Client: Which surface of this Sel1 repeat protein from Hyphomicrobiales does the nanobody cover?

The target is: MARFELLDPEMATAGSTSGSASGDILFEMGLRCASGRNGKIDLVSAHMYFNLADRNGAEDAAYHRQEVASQMTKSDVAKALRAARDWLTLH

The starting binder is: EVQLVESGGGLVQPGRSLTLSCAASGFTVSLNIMGWYRQAPGKQRELVAAIFGENTLYADSVKGRFTISRDNAKNSIYLQMNSLRPEDTALYYCAAFLLVEKPPYWGQGTQVTVSS

Predicted structure:
Amino acid sequence: MARFELLDPEMATAGSTSGSASGDILFEMGLRCASGRNGKIDLVSAHMYFNLADRNGAEDAAYHRQEVASQMTKSDVAKALRAARDWLTLH
Amino acid sequence: EVQLVESGGGLVQPGRSLTLSCAASGFTVSLNIMGWYRQAPGKQRELVAAIFGENTLYADSVKGRFTISRDNAKNSIYLQMNSLRPEDTALYYCAAFLLVEKPPYWGQGTQVTVSS
Repeated sequence: MARFELLDPEMATAGSTSGSASGDILFEMGLRCASGRNGKIDLVSAHMYFNLADRNGAEDAAYHRQEVASQMTKSDVAKALRAARDWLTLH
Repeated sequence: EVQLVESGGGLVQPGRSLTLSCAASGFTVSLNIMGWYRQAPGKQRELVAAIFGENTLYADSVKGRFTISRDNAKNSIYLQMNSLRPEDTALYYCAAFLLVEKPPYWGQGTQVTVSS
């Protein structure tokens, strides 16, 4: 039964990556939102995903968060920061 | 108590379809990152698909063939696998990422075998 205590060194996605598995997933979702691949560009979501990815150990997330922020209004940045904060508060 | 229960695995012929299910308890699926991983013999466990909010992510090897979905009323996620190939043979795991910077919770896995 692989629930709370399954902590093998590769259960975090076995890639031997230095980041966490959730960080990697969040980072990739941020990239997709920022590029608009398979949809429209959504910089507010991209910023939120990069923020959460950074907090979960994705090394390049802070850089990408700042890059999308440079293309956003202050109002949109505030929306993204609130969304990230709301997610963190619920968890 | 967090529990993840996978089902739907089996033996199928190439080109056919299969749907995997993961029923979750102890947390709300819609509020968390959920994923499907797989591990073939002698290989590392790899991400197949993930869902969080309204966004999904797929491994390149399954894009266009597999679809992850979520049913909030049943607190469950699914993996629809179409156009199955022998290289999709693996033990498939449901994963829940419930804690910041911690490993995910895993189900027991369900075997999918694709053979001609």

Consultant: A mostly helical patch. Target Ile25, Leu26, Met29, Tyr49 and Trp87 offer hydrophobic surface, while Asn56 and loop residue His91 offer hydrogen bonds. Numbering is sequential along each chain, with no antibody scheme. All structures and outcomes here are computed, not measured.

Client: What does p.Ile33Thr do in the binder's CDR1?

Consultant: Ile33 rests against target Ser22, Ile25 and Leu26. Predicted binding is weaker, and no reliable pose emerges. Threonine is probably too small and polar for this spot.

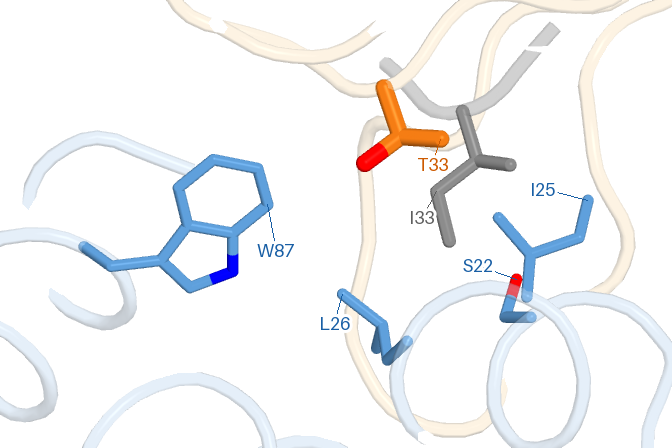
Edit p.Ile33Thr, old side chain gray and new orange, with target Ser22, Ile25 and Leu26 in blue. Dashes in these pictures mark polar contacts in a single prediction; a bond that most other predictions lack is treated as absent in the text.

Client: And p.Phe52Asp in CDR2?

Consultant: Phe52 lies among target Leu26, Met29, Tyr49 and Trp87, its backbone hydrogen-bonded to Tyr49. Computed binding goes down, leaving the pose uncertain. A short, charged side chain likely cannot replace the ring in this hydrophobic pocket.

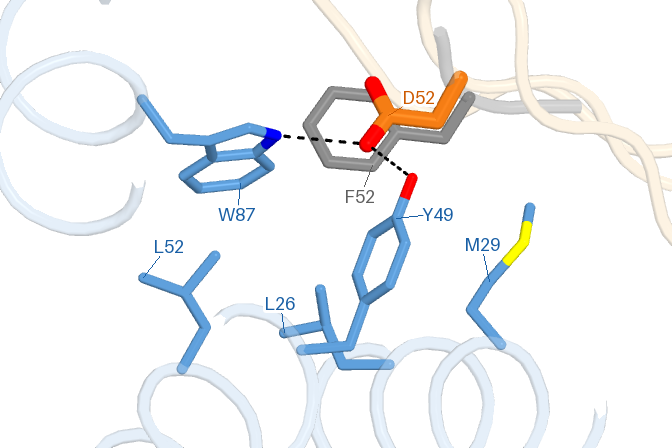
Edit p.Phe52Asp with target Leu26, Met29, Tyr49 and Trp87.

Client: What about p.Leu57Phe?

Consultant: This CDR2 leucine touches target Ile25, Glu28 and Arg32. The edit is predicted to weaken binding. Without a dependable pose, I can only suggest that a rigid ring fits the helix less well.

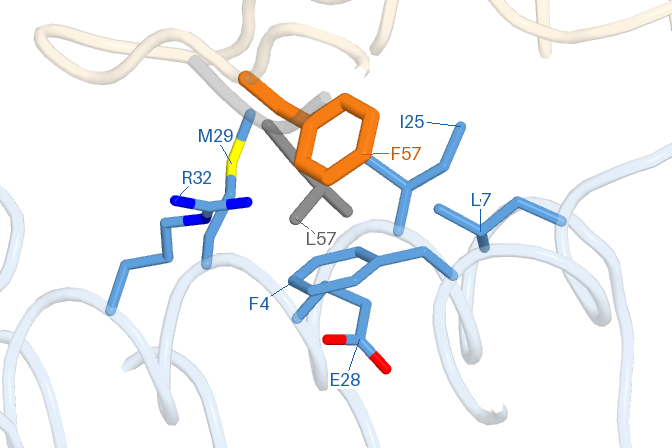
Edit p.Leu57Phe with target Ile25, Glu28 and Arg32.

Client: How does p.Ile33Phe fare?

Consultant: It replaces the isoleucine on target Ser22, Ile25 and Leu26, and computed binding drops, with no settled pose. Since threonine also loses, the site seems to select for shape as well as hydrophobicity.

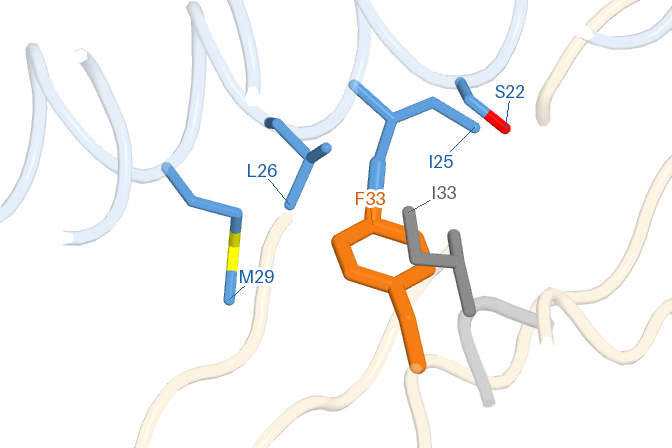
Edit p.Ile33Phe with target Ser22, Ile25, Leu26 and Met29.

Client: And p.Ile51Pro?

Consultant: Ile51, in CDR2, only grazes target Met29. Predicted binding is far weaker, and the binder's placement is unclear. That slight contact hardly explains the loss; proline may distort the backbone beside binder Phe52.

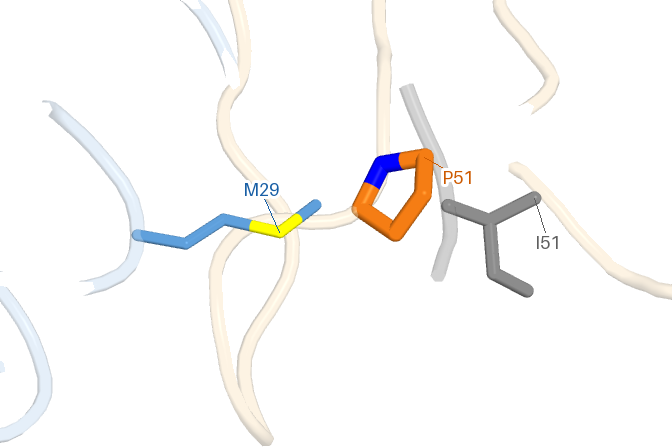
Edit p.Ile51Pro, laid onto the incumbent's pose, with target Met29.

Client: What of p.Asn55Trp with p.Pro104Leu?

Consultant: Asn55, in CDR2, touches target Met29 and Tyr49 and hydrogen-bonds to the latter; Pro104, in CDR3, has no lasting contact. The pair is predicted to weaken binding and yields no trustworthy pose. Tryptophan may crowd the site, but either edit could be responsible.

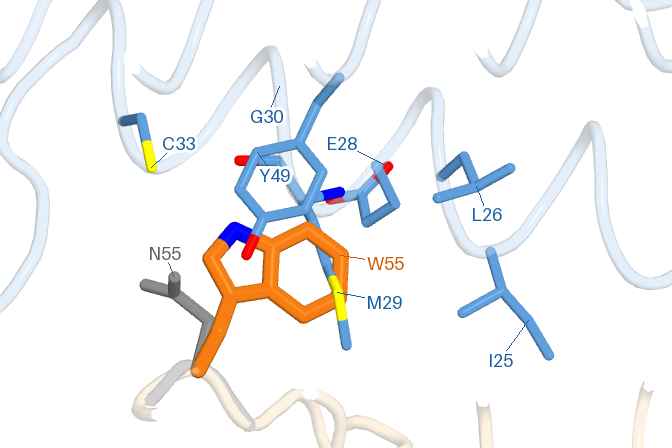
Edit p.Asn55Trp, laid onto the incumbent's pose, with target Met29 and Tyr49.

Client: Does p.Tyr105Lys matter?

Consultant: Tyr105, in CDR3, makes no consistent target contact. Predicted binding is about the same, so the starting design remains the incumbent. Lysine finds no partner either, though the pose shifts and binder Val100 touches target Asn56 in place of Glu101.

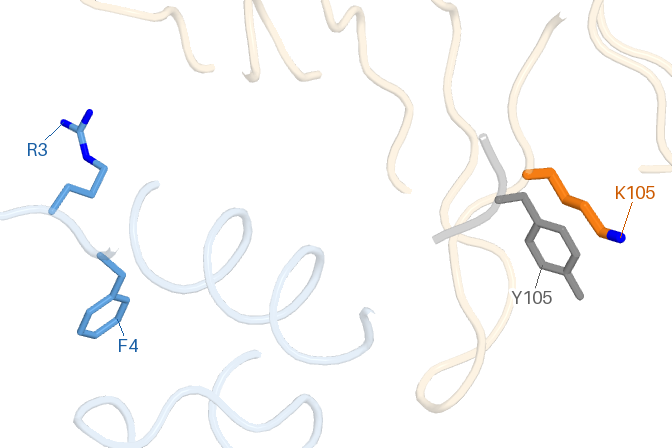
Edit p.Tyr105Lys with target Arg3 and Phe4.

Client: What happens with p.Asn32Asp?

Consultant: Asn32, in CDR1, hydrogen-bonds to target His91. Computed binding goes down, and the pose is unresolved. His91 ends the modelled chain, so its terminal carboxylate might repel aspartate.

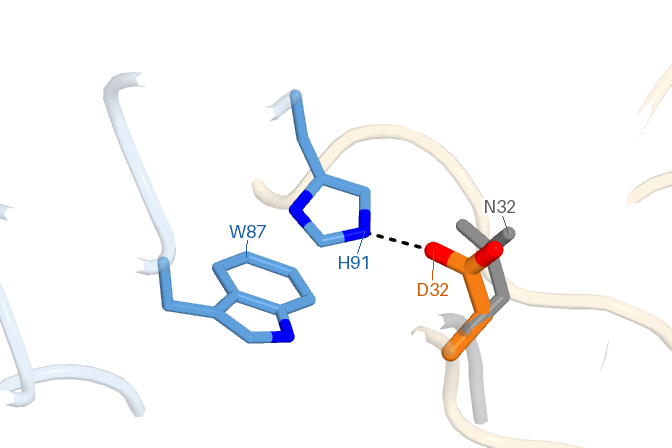
Edit p.Asn32Asp with target Trp87 and His91.

Client: And p.Ala50Asn together with p.Phe97Trp?

Consultant: Ala50 in CDR2 and Phe97 in CDR3 both meet target Ile25, and Phe97 also covers Ala21 and Ser22. This variant has weaker predicted binding and no reliable pose. Both side chains grow, perhaps crowding the helix, but their effects cannot be separated.

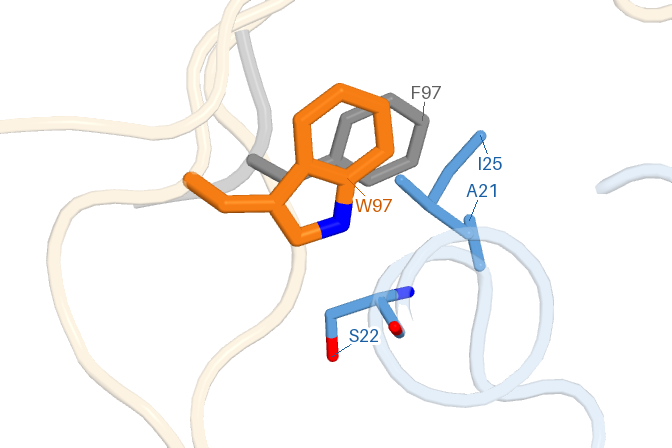
Edit p.Phe97Trp with target Ala21, Ser22 and Ile25.

Client: How about p.Asn32Ser?

Consultant: This replaces the asparagine bonded to target His91. Computed binding is essentially unchanged, and the incumbent stays. In a shifted pose, serine just brushes target Trp87 and His91, and binder Glu101 leaves target Asn56. The His91 bond looks dispensable, suggesting that aspartate's problem is charge.

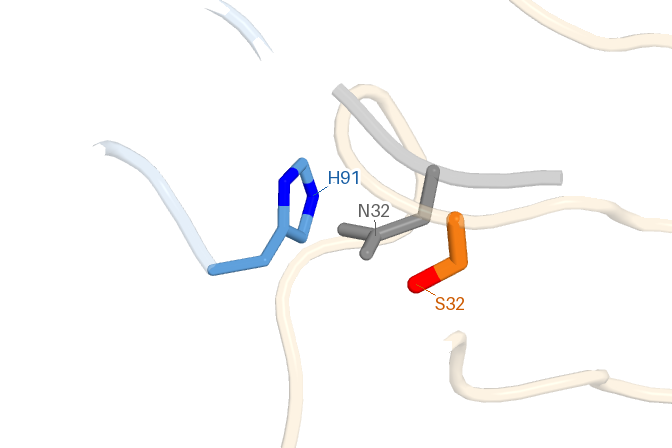
Edit p.Asn32Ser with target His91.

Client: What do p.Ala59Trp and p.Glu101Arg do together?

Consultant: Ala59, in CDR2, has no stable contact; Glu101, in CDR3, lies against target Asn56 and bonds to it through its own backbone. Predicted binding is stronger, making this variant the incumbent. Arg101 keeps those contacts and adds a hydrogen bond to target Arg55's backbone, while the pose shifts and binder Leu31 meets target Leu90. Trp59 finds no steady partner. Arginine plausibly suits the exposed carbonyls at a helix end, though neither edit is tested alone.

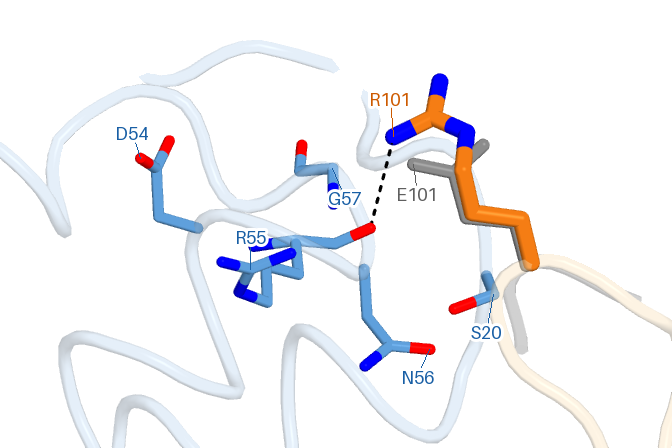
Edit p.Glu101Arg with target Asp54, Arg55 and Asn56.

Client: On that background, what does p.Leu98Asp do?

Consultant: Leu98, in CDR3, has no persistent target contact. Computed binding goes up, and the edit is kept. Asp98 only skims target Ser22 and Asn56, but neighbouring Leu99 gains a backbone hydrogen bond to target Asn56 and contact with Trp87. The benefit may be indirect, through how the loop sits.

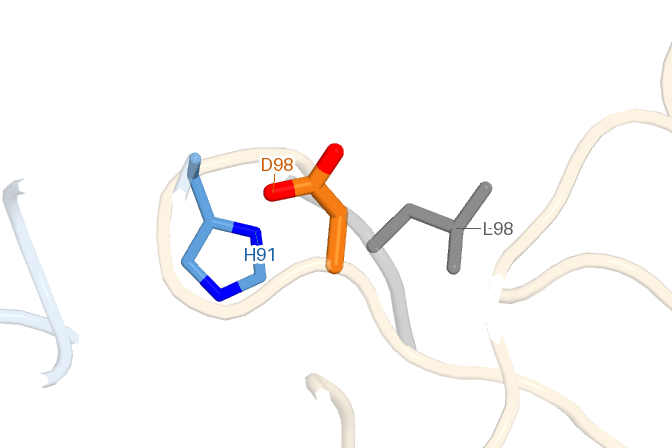
Edit p.Leu98Asp, the earlier binder laid onto the new pose, with target His91.

Client: And p.Phe52Trp?

Consultant: Phe52 now contacts target Leu52 as well as Leu26, Met29, Tyr49 and Trp87. The edit is predicted to weaken binding greatly, with no convincing pose. Given aspartate's loss too, the pocket appears to favor a hydrophobic ring of phenylalanine's size.

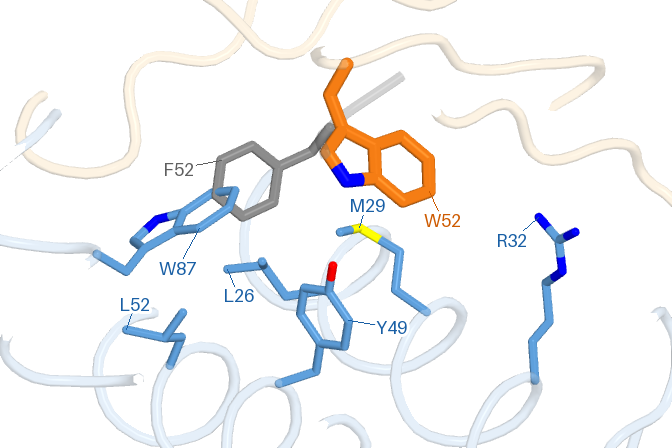
Edit p.Phe52Trp with target Leu26, Met29, Tyr49, Leu52 and Trp87.

Client: What about p.Leu31Ala with p.Gly53Glu?

Consultant: Leu31, in CDR1, leans on target Leu90; Gly53, in CDR2, scarcely reaches target Trp87. Computed binding goes down sharply. Ala31's backbone bonds to target His91, and Glu53 touches and hydrogen-bonds to Trp87, but the pose moves and binder Phe52 loses target Leu52. Lost hydrophobic packing may outweigh those bonds, with each edit's share unknown.

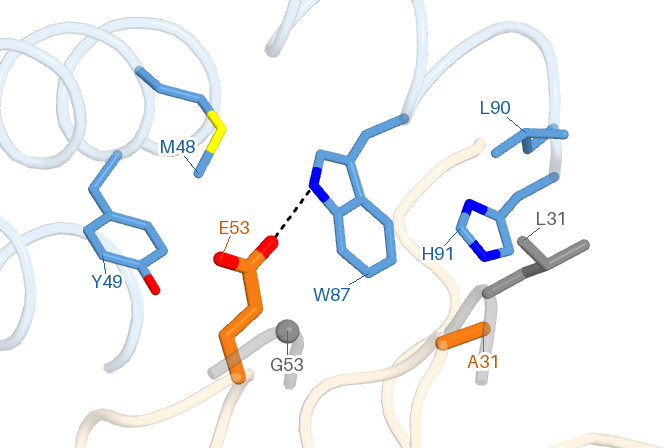
Edits p.Leu31Ala and p.Gly53Glu with target Trp87, Leu90 and His91.

Client: How does p.Asn55Asp fare?

Consultant: Asn55 still sits against target Met29 and Tyr49, hydrogen-bonded to the tyrosine. The edit is predicted to strengthen binding and joins the incumbent. The pose shifts, but aspartate keeps the same contacts, so they do not explain the gain. A carboxylate may accept tyrosine's hydrogen bond better.

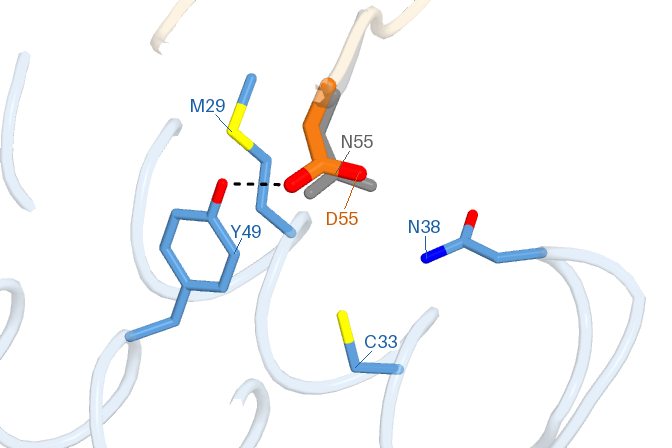
Edit p.Asn55Asp with target Met29 and Tyr49.

Client: And p.Gly53Met?

Consultant: The glycine has only glancing contact with target Trp87. With methionine, predicted binding is weaker. It reaches target Met48 and Trp87, but the binder shifts: its Leu31 trades target Leu90 for Trp87, and its Phe52 loses target Leu52. Both variants at this position lose the Leu90 and Leu52 contacts, suggesting that a long side chain displaces useful packing.

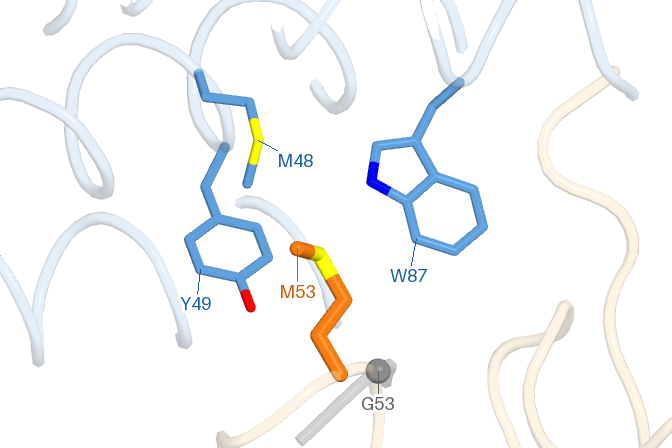
Edit p.Gly53Met with target Met48, Tyr49 and Trp87.

Client: Which design is best overall?

Consultant: The one carrying p.Asn55Asp, p.Ala59Trp, p.Leu98Asp and p.Glu101Arg. Its predicted binding is far stronger than the starting design's, and its interface is modelled with confidence.

Its sequence is: EVQLVESGGGLVQPGRSLTLSCAASGFTVSLNIMGWYRQAPGKQRELVAAIFGEDTLYWDSVKGRFTISRDNAKNSIYLQMNSLRPEDTALYYCAAFDLVRKPPYWGQGTQVTVSS

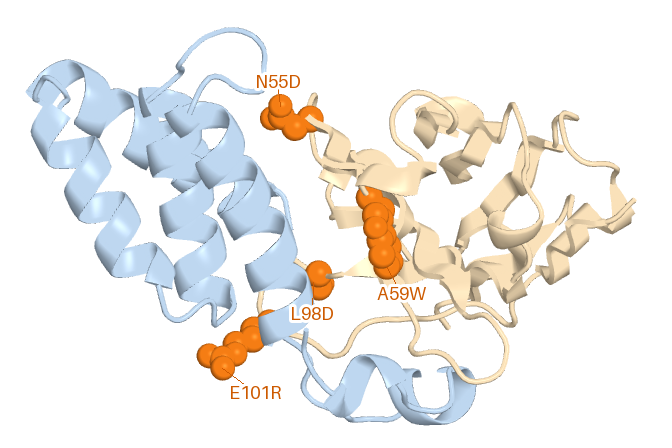
The final complex, target pale blue and binder pale orange, with side chains that differ from the start as orange spheres.

Client: So what does this target want from a binder?

Consultant: The predictions favor a closely fitted hydrophobic core: binder Phe52 in the pocket around target Tyr49 and Trp87, and binder Ile33, Ala50, Leu57 and Phe97 around target Ile25. Binder Leu31 and Leu99 extend the packing toward the target's C-terminus.

Around that core, they favor aspartate at binder position 55, facing target Tyr49, and a CDR3 whose backbone bonds to target Asn56. That loop carries Asp98 and Arg101, the latter supported only alongside Trp59. Binder position 32 accepts asparagine or serine.

In the binder, they disfavor larger rings at 33, 52 and 57, small polar replacements at 33 and 52, aspartate at 32, proline at 51 and long side chains at 53. Extra contacts seem not to pay when they disturb the existing packing.